Client: A phenylalanine on one helix stands out in this site, on a bacterial toxin of the RelE/ParE family. How does my antibody Fv meet it?

Target: MSYTIVYYSEAVQEEIRALPATLLARYFCLTDRMEEYGANLGYPHTEAFGDGLFELRLKGVEGIARVFYCTLVGKRIVMLHGFVKKSPKTPPKERRIAEARMKEIKNANSR

Starting design: VH: EVQLVESGGGLIQPGGSLRLSCAASGLELEDYDIHWVRQAPGKGLEWVSVLTSFGRINYADSVKGRFTISRNNSKNTLYLQMNSLRAEDTAIYYCARSNILRIFSWGQGTLVTVSS VL: DIQMTQSPSSVSASVGDRVTITCRASQGIKDYLAWYQQKPGKAPQLLIYAASILRSGVPPRFSGSGSGTDFTLTITSLQPEDFASYYCQQYGVSPPVTFGGGTKVEIK

Here is the predicted structure of the unmutated complex.
């Protein structure tokens, strides 16, 4: 049985599509594996934060990007927020965006 | 196991109408961008239409105004309503799914023949 | 609208040969290009995406290269199962999907 990659919004799809080419290629490679093996591919590809929140770690010649995602029932993996890292630390606002979107999705799916 | 199965093809006269179906199993069609792609006998692939997971619709200029893509989520089935059919619409019609427009999975196709 | 020009339209080759297929976009598409293989009587199958990334399970004799407008698919040692038609497809600009005209690889 396979998992499904879905997106929080069209804007998130466009954020990810706008990633530099090598980082987008890495995104497809890793999400193909997630469809087969599930949300937690493990270090160095993914990081789990608890409460079902995860981060895809994309690294390539153009730099580094992150994509936050969460898991839902029905083997769905929801892409929440993607961005290119411009500093060694992820700005806290990027994680807060993802957490807010995760709450919204989980609330909508609990009814 | 994921399957996309097209049906509804057949022989129709020019000017006629036909509705194709693409039934899915092992996935929910509403989670994907789903395309119709056609291939005339002995010819190349031609993109026809897409219905995105967010409900956006696009058509190739050659079919715009004549073809309508739609989905019934409860039946997990994609449709292509084809009106005002022409001889040049003769083709095998495939349904196909994509992620960010990268098509990665195809059905086996259904043949539509438009002739007198 | 974007045009995808694929060449050659056909090539006759022997097992073991190196085959090169080119695809040219009429405007820049970065590396948003896929290659498909279609065997007679079958649906197409995704071979390469992002211009150069092999789909899982694709033999390493296949490779893709290029960016921007000029792209190449190479088979370094043709096998009997590789006799098929090959199509490039852009997914970088509107209209959202455009295929090249195809290249048929035939036994010499």
């Amino acid at each position: 049985m396979s998992y499904t990659i879905v997106y929080y919004s069209e804007a998130v799809q466009e954020e990810i599509r706008a990633l530099p080419a090598t980082l987008l290629a890495r995104y497809f490679c890793l999400t193909d594996r997630m469809e087969e093996y599930g949300a937690n591919l493990g270090y160095p590809h993914t990081e789990a934060f608890g409460d079902g929140l995860f981060e895809l770690r994309l690294k390539g010649v153009e730099g580094i990007a992150r994509v936050f995602y969460c898991t839902l029932v029905g083997k769905r993996i929801v892409m929440l927020h993607g961005f290119v890292k411009k500093s060694p630390k992820t700005p806290p606002k990027e994680r807060r965006i993802a957490e807010a979107r995760m709450k919204e999705i989980k609330n909508a799916n609990s009814r | 196991e994921v399957q996309l199965v097209e049906s509804g093809g057949g022989l129709i006269q020019p000017g006629g109408s036909l509705r194709l179906s693409c039934a899915a199993s092992g996935l929910e069609l509403e989670d994907y961008d789903i395309h119709w792609v056609r291939q005339a006998p002995g010819k190349g692939l031609e993109w026809v239409s897409v219905l995105t997971s967010f409900g956006r619709i696009n058509y190739a200029d050659s079919v715009k105004g004549r073809f309508t893509i739609s989905r019934n989520n409860s039946k997990n089935t994609l449709y292509l309503q084809m009106n005002s059919l022409r001889a040049e619409d003769t083709a095998i019609y495939y349904c196909a799914r994509s992620n960010i427009l990268r098509i990665f999975s195809w059905g086996q196709g259904t043949l539509v023949t438009v002739s007198s | 609208d974007i045009q995808m020009t694929q060449s050659p339209s056909s090539v006759s080759a022997s097992v073991g040969d190196r085959v090169t297929i080119t695809c040219r976009a009429s405007q820049g598409i970065k590396d948003y290009l896929a290659w498909y293989q279609q065997k007679p009587g079958k649906a197409p199958q995704l071979l390469i995406y992002a211009a150069s990334i092999l789909r899982s399970g694709v033999p390493p004799r296949f490779s893709g290269s290029g960016s921007g407008t000029d792209f190449t698919l190479t088979i370094t040692s043709l096998q009997p199962e590789d006799f098929a038609s090959y199509y490039c497809q852009q997914y970088g600009v509107s209209p959202p999907v455009t295929f090249g005209g195809g290249t048929k690889v035939e036994i010499k």

Consultant: Target Phe28 lies against heavy Ile100, heavy Arg102 and light Tyr49. The site also spans target Tyr7 on a strand, and Glu10, Arg17 and Asp32 on helices. These structures and binding effects may be plausible, but all are computed, none measured. Numbering is sequential along each chain; residues marked heavy or light are the antibody's, and the rest are the target's.

Client: Heavy Asn99Lys/Ile100Leu with light Lys30Arg would impair recognition of the target. True?

Consultant: Not true; predicted recognition improves, and this becomes the working design. In CDR-H3, heavy Lys99 trades a hydrogen bond to Tyr7 for packing on Phe28 and salt bridges with Asp32 and Glu35. Heavy Leu100 keeps Tyr7, Arg17 and Phe28, loses Ile16, adds Gln13 and Tyr27, and bonds to Arg17 through its backbone. Light Arg30 newly reaches the Leu19 backbone. Any of the three could contribute.

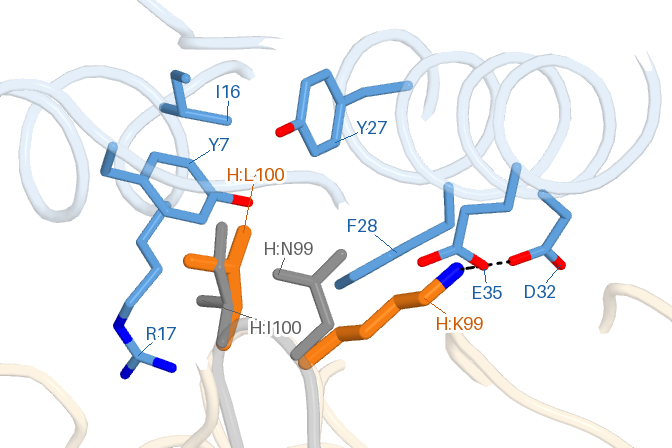
Heavy Ile100Leu/Asn99Lys near Tyr7, Phe28, Asp32 and Glu35, with old side chains gray, new ones orange and target residues blue. The close-ups each come from a single predicted structure, whose polar contacts are dashed; some don't hold up in repeat predictions, and the text doesn't count them.

Client: Should I expect heavy Leu100His to leave binding intact, or change it?

Consultant: Change it, for the worse, by prediction. Histidine gains a hydrogen bond to Tyr7 but loses Gln13, Tyr27 and the backbone bond to Arg17. A polar ring probably suits this largely hydrophobic patch less well than leucine.

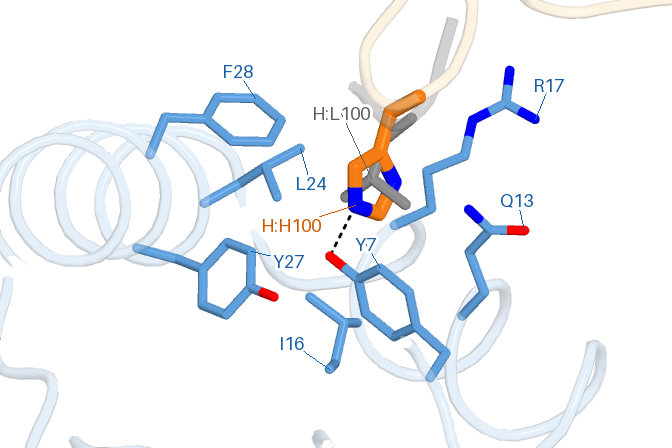
Heavy Leu100His amid Tyr7, Arg17 and Phe28.

Client: Which direction does binding move with heavy Ser53Ile/Leu100Ser?

Consultant: Sharply downward in the prediction. Heavy Ser100 retains only Phe28, heavy position 53 stays marginal, and heavy Phe54 loses Tyr7. Serine is probably too small and polar to fill the patch, though the other edit may share the blame.

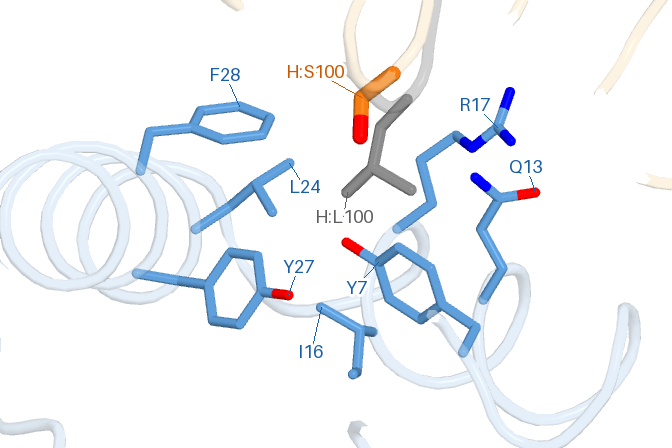
Heavy Leu100Ser with Tyr7, Arg17, Tyr27 and Phe28.

Client: Should heavy Glu28Tyr be avoided?

Consultant: Not necessarily; it's predicted to be neutral, and the working design stands. Either side chain only grazes Arg76 from CDR-H1.

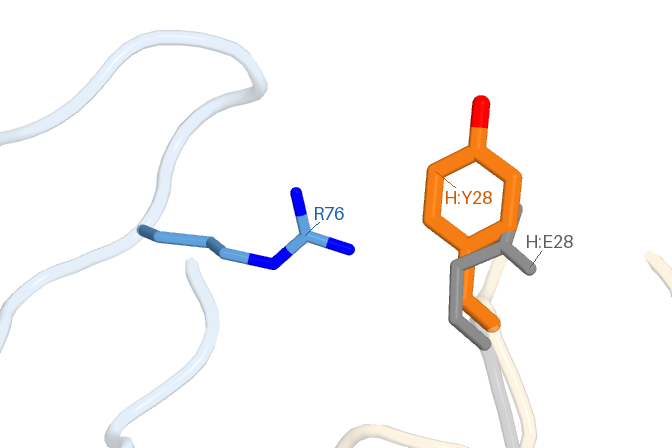
Heavy Glu28Tyr beside Arg76.

Client: What is the expected binding outcome of heavy Glu28Thr/Tyr32Asn?

Consultant: Probably improved binding, and both edits carry forward. Heavy Thr28 has no lasting contact, and heavy Asn32 gives up tyrosine's packing and hydrogen bond on Thr4. Elsewhere, heavy Arg97 gains a salt bridge with Glu35, heavy Leu100 reaches Ile16, and light Arg30 bonds to the Ala18 backbone. Smaller side chains here may let the other loops settle closer.

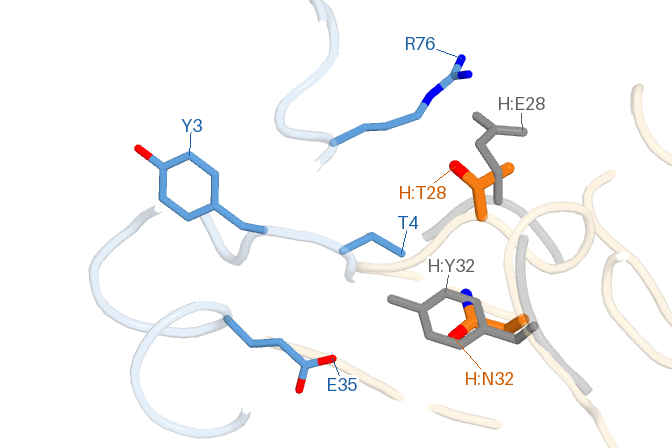
Heavy Tyr32Asn/Glu28Thr near Thr4, Glu35 and Arg76.

Client: Briefly: heavy Phe54Arg with light Arg30Tyr/Gly92Trp, and binding?

Consultant: Impairs it severely in the model, which cannot place the antibody reliably. Previously, heavy Phe54 in CDR-H2 covers Tyr7 through Glu10 plus Gln13, light Arg30 bonds to the target backbone, and light Gly92 brushes Arg17. Losing the phenyl ring or crowding Arg17 could be responsible.

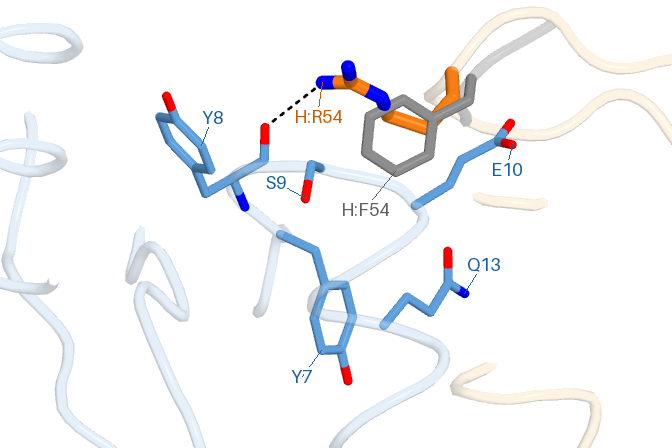
Heavy Phe54Arg with Tyr7, Tyr8, Ser9 and Glu10.

Client: Heavy Ser53Gly/Phe54Ile with light Tyr91Lys would impair recognition. True?

Consultant: True, predicted recognition is badly impaired, again with no trustworthy arrangement. Isoleucine lacks the flat face of heavy Phe54, glycine may loosen that loop, and lysine puts a positive charge where light Tyr91 bonds to Arg17 through its backbone. Their effects can't be separated.

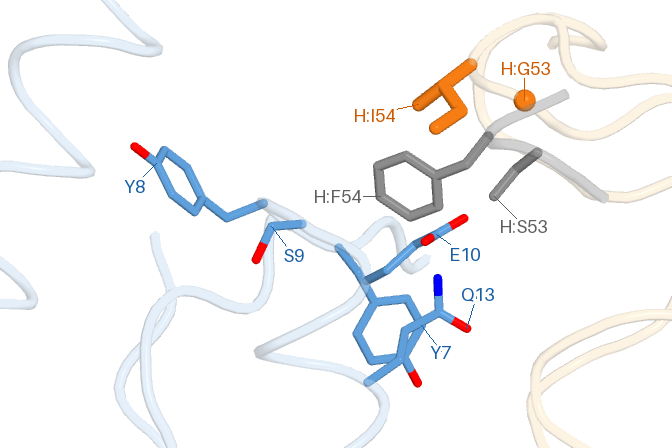
Heavy Phe54Ile/Ser53Gly near Tyr7, Glu10 and Gln13.

Client: Should I expect light Tyr32His to leave binding intact, or change it?

Consultant: Leave it intact, the model says, so the working design keeps tyrosine. Histidine loses packing on Arg17 but preserves the hydrogen bond to its backbone, which may be this CDR-L1 position's main job.

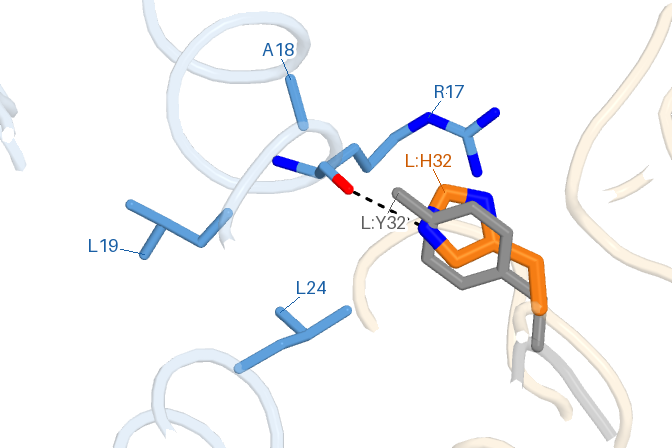
Light Tyr32His beside Arg17 and Leu24.

Client: Which direction does binding move with heavy Phe54Tyr and light Tyr32Thr/Ile53Gln?

Consultant: Steeply downward, as computed. Heavy Tyr54 adds hydrogen bonds to the Tyr7 and Ser9 backbone but stops packing on Glu10 and Gln13. Light Thr32 loses Arg17, as does the heavy Leu100 backbone, while light Gln53 still rests on Ala25. The new bonds, including one from light Arg30 to Arg17, apparently don't cover the losses.

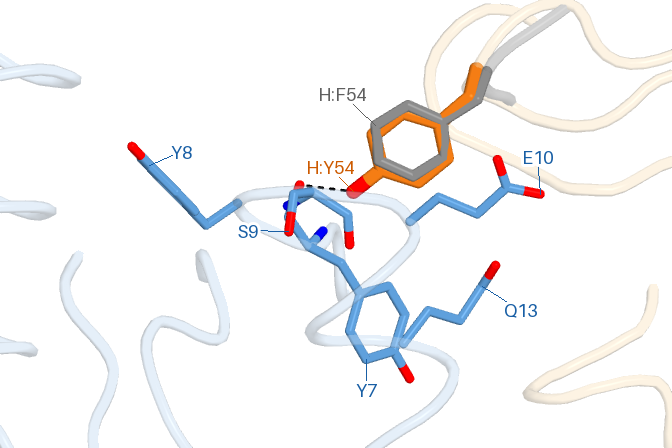
Heavy Phe54Tyr with Tyr7, Ser9, Glu10 and Gln13.

Client: Should light Tyr91Ile be avoided?

Consultant: No, it boosts predicted binding and joins the working design. This CDR-L3 position loses its backbone bond to Arg17, and heavy Leu101 now packs on that arginine, perhaps using freed space. Heavy Lys99 also loses Phe28 and Thr31, and heavy Leu100 loses Tyr7, so the contacts explain the gain poorly.

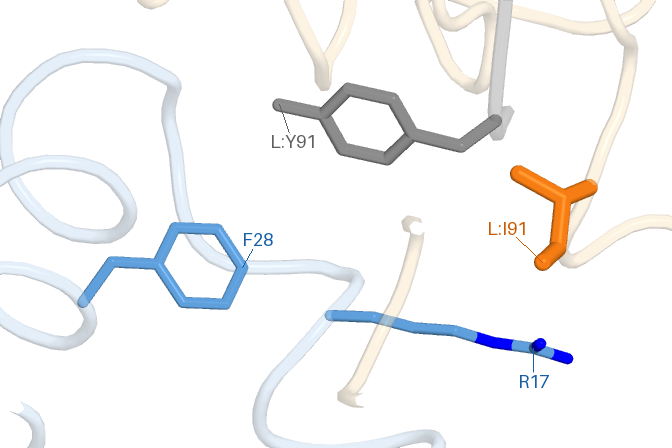
Light Tyr91Ile near Arg17 and Phe28.

Client: What is the expected binding outcome of heavy Phe54Leu/Arg97Leu with light Tyr32Ala/Tyr49Val?

Consultant: Probably much diminished binding. Heavy Leu54 loses Tyr7 and Tyr8, heavy Leu97 cannot pair with Glu35, and light Ala32 forfeits the bond to Arg17. Light Val49 still meets Phe28. Several anchors go at once, and extra packing by heavy Leu100 seems insufficient to compensate.

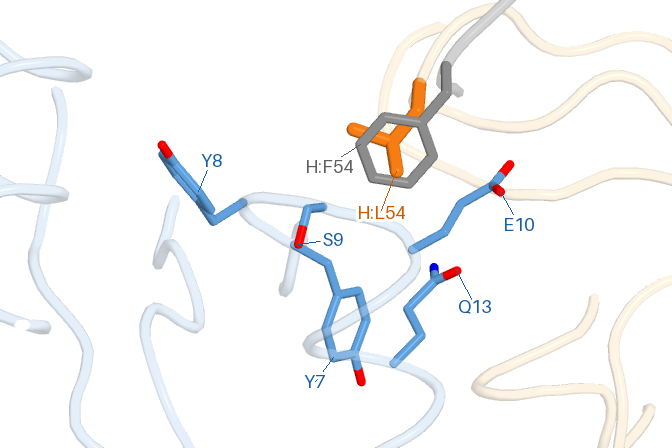
Heavy Phe54Leu with Tyr7, Tyr8, Ser9 and Glu10.

Client: Briefly: light Ser52Phe and binding?

Consultant: No predicted effect, so it isn't kept. The ring reaches Ala25, which serine doesn't, but that peripheral contact from CDR-L2 seems to add little.

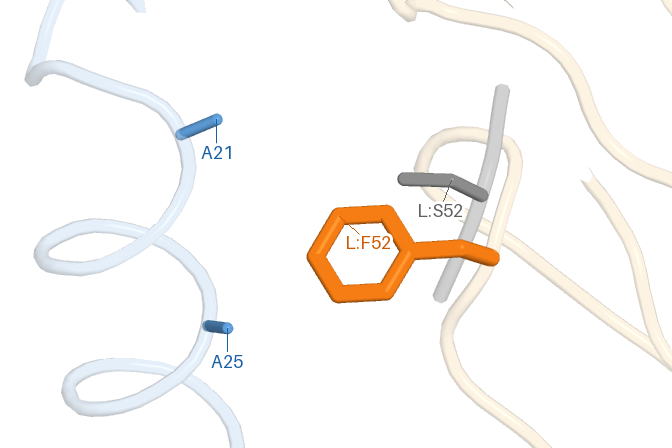
Light Ser52Phe near Ala21 and Ala25.

Client: Heavy Phe54Trp with light Arg30Leu would impair recognition. True?

Consultant: True, recognition is predicted to suffer. Tryptophan gains a hydrogen bond to Gln13 but loses Tyr8, and light Leu30 drops arginine's faint touch on Ala18. The larger ring may fit less well, or the lost charge may matter.

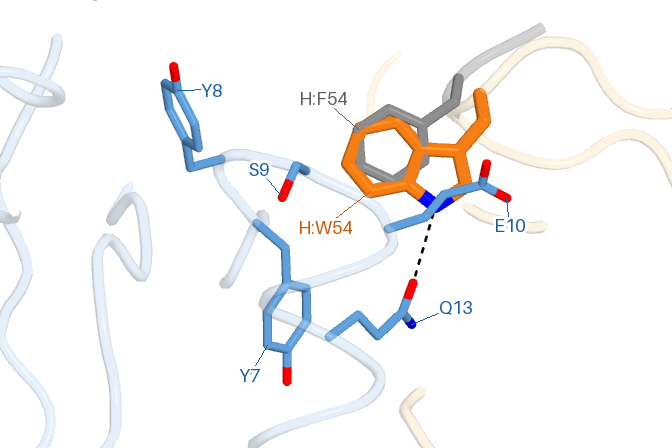
Heavy Phe54Trp with Tyr7, Tyr8 and Gln13.

Client: Should I expect heavy Gly26Val/Leu101Glu with light Arg30Tyr/Ile53Leu to leave binding intact, or change it?

Consultant: Change it, for the worse, in a model where the antibody shifts position. Heavy Val26 reaches Met1, but heavy Glu101 gives up packing on Arg17 and Phe28, light Leu53 loosens from Ala25 and Phe28, and light Tyr30 makes no lasting contact. Salt bridges from heavy Lys99 to Glu35 and heavy Arg102 to Asp32 vanish. An acid probably sits poorly against Phe28, even with Arg17 nearby.

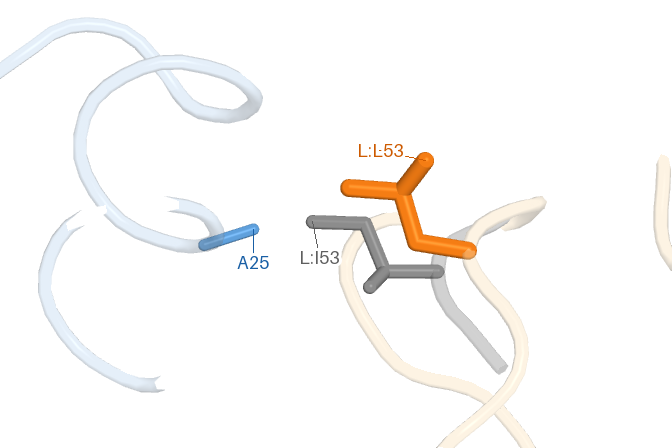
Light Ile53Leu near Ala25, with the old binder laid onto the new pose.

Client: Which direction does binding move with light Asp31Asn/Tyr32His/Pro95Ser?

Consultant: Nowhere; predicted binding stays flat, and nothing is adopted. Light Asn31 skims Leu24 as well as Ala21, light His32 packs on Arg17 without the hydrogen bond, and light position 95 stays off the target. Since that bond goes at no apparent cost, packing may serve too.

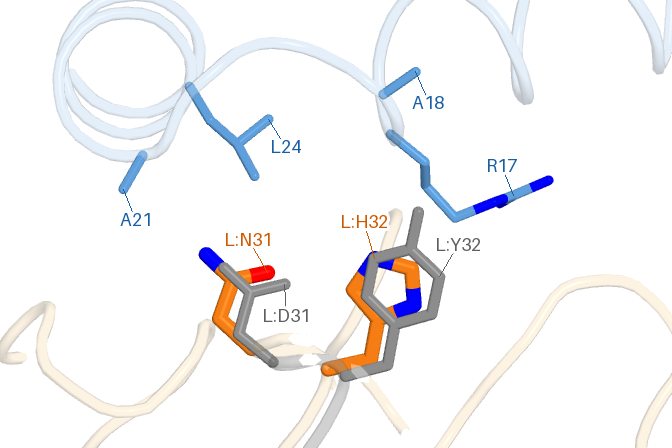
Light Tyr32His/Asp31Asn near Arg17, Ala21 and Leu24.

Client: Should heavy Arg56Lys/Phe104Gly with light Asp31Asn/Tyr32His be avoided?

Consultant: No, predicted binding rises, and all four are kept. Heavy Lys56 retains the Glu10 salt bridge and adds packing there; heavy position 104 stays off the target. Light His32 both bonds to and packs on Arg17, and light Asn31 remains marginal. Heavy Leu100 regains Tyr7, and light Arg30 pairs with Glu14, though close to the like charge of Arg17. Heavy Arg97 loses Glu35, and light Gly92 its bond to Arg17. The light edits appear in the preceding neutral variant, which suggests a role for the heavy pair without isolating it.

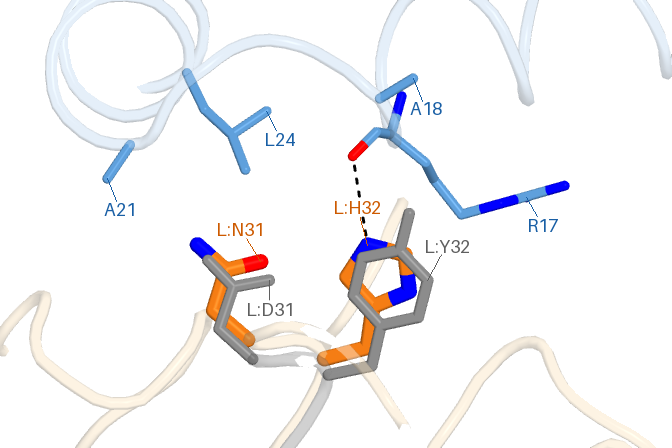
Light Tyr32His/Asp31Asn with Arg17, Ala18, Ala21 and Leu24.

Client: Which design is best overall?

Consultant: That last variant, predicted to bind far better than the start, with a confidently modelled interface.

Final design: VH: EVQLVESGGGLIQPGGSLRLSCAASGLTLEDNDIHWVRQAPGKGLEWVSVLTSFGKINYADSVKGRFTISRNNSKNTLYLQMNSLRAEDTAIYYCARSKLLRIGSWGQGTLVTVSS VL: DIQMTQSPSSVSASVGDRVTITCRASQGIRNHLAWYQQKPGKAPQLLIYAASILRSGVPPRFSGSGSGTDFTLTITSLQPEDFASYYCQQIGVSPPVTFGGGTKVEIK

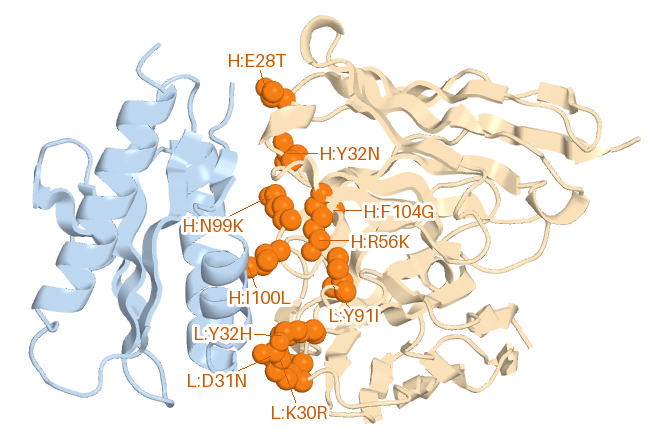
The final complex, target pale blue and binder pale orange, with side chains that differ from the start as orange spheres.

Client: So what does this target want from a binder?

Consultant: The predictions favor a hydrophobic center flanked by positive charges. Leucines at heavy 100 and 101 together cover Tyr7, Ile16, Arg17 and Phe28, with light Tyr49 also on Phe28 and light Ile53 on Ala25. Heavy Phe54 lies across Tyr7 through Glu10, and light 32 takes tyrosine or histidine against Arg17. Around them, heavy Lys99 and Arg102 meet the acidic Asp32 and Glu35 patch, heavy Lys56 meets Glu10, and light Arg30 meets Glu14. At light 91, isoleucine is favored over tyrosine.

They disfavor polar residues at heavy 100 and, less certainly, an acid at heavy 101 or a small residue at light 32. Every variant replacing heavy Phe54 fares worse, though always with other edits present. Extra aromatic bulk at the rim, at heavy 28 or light 52, brings no predicted gain.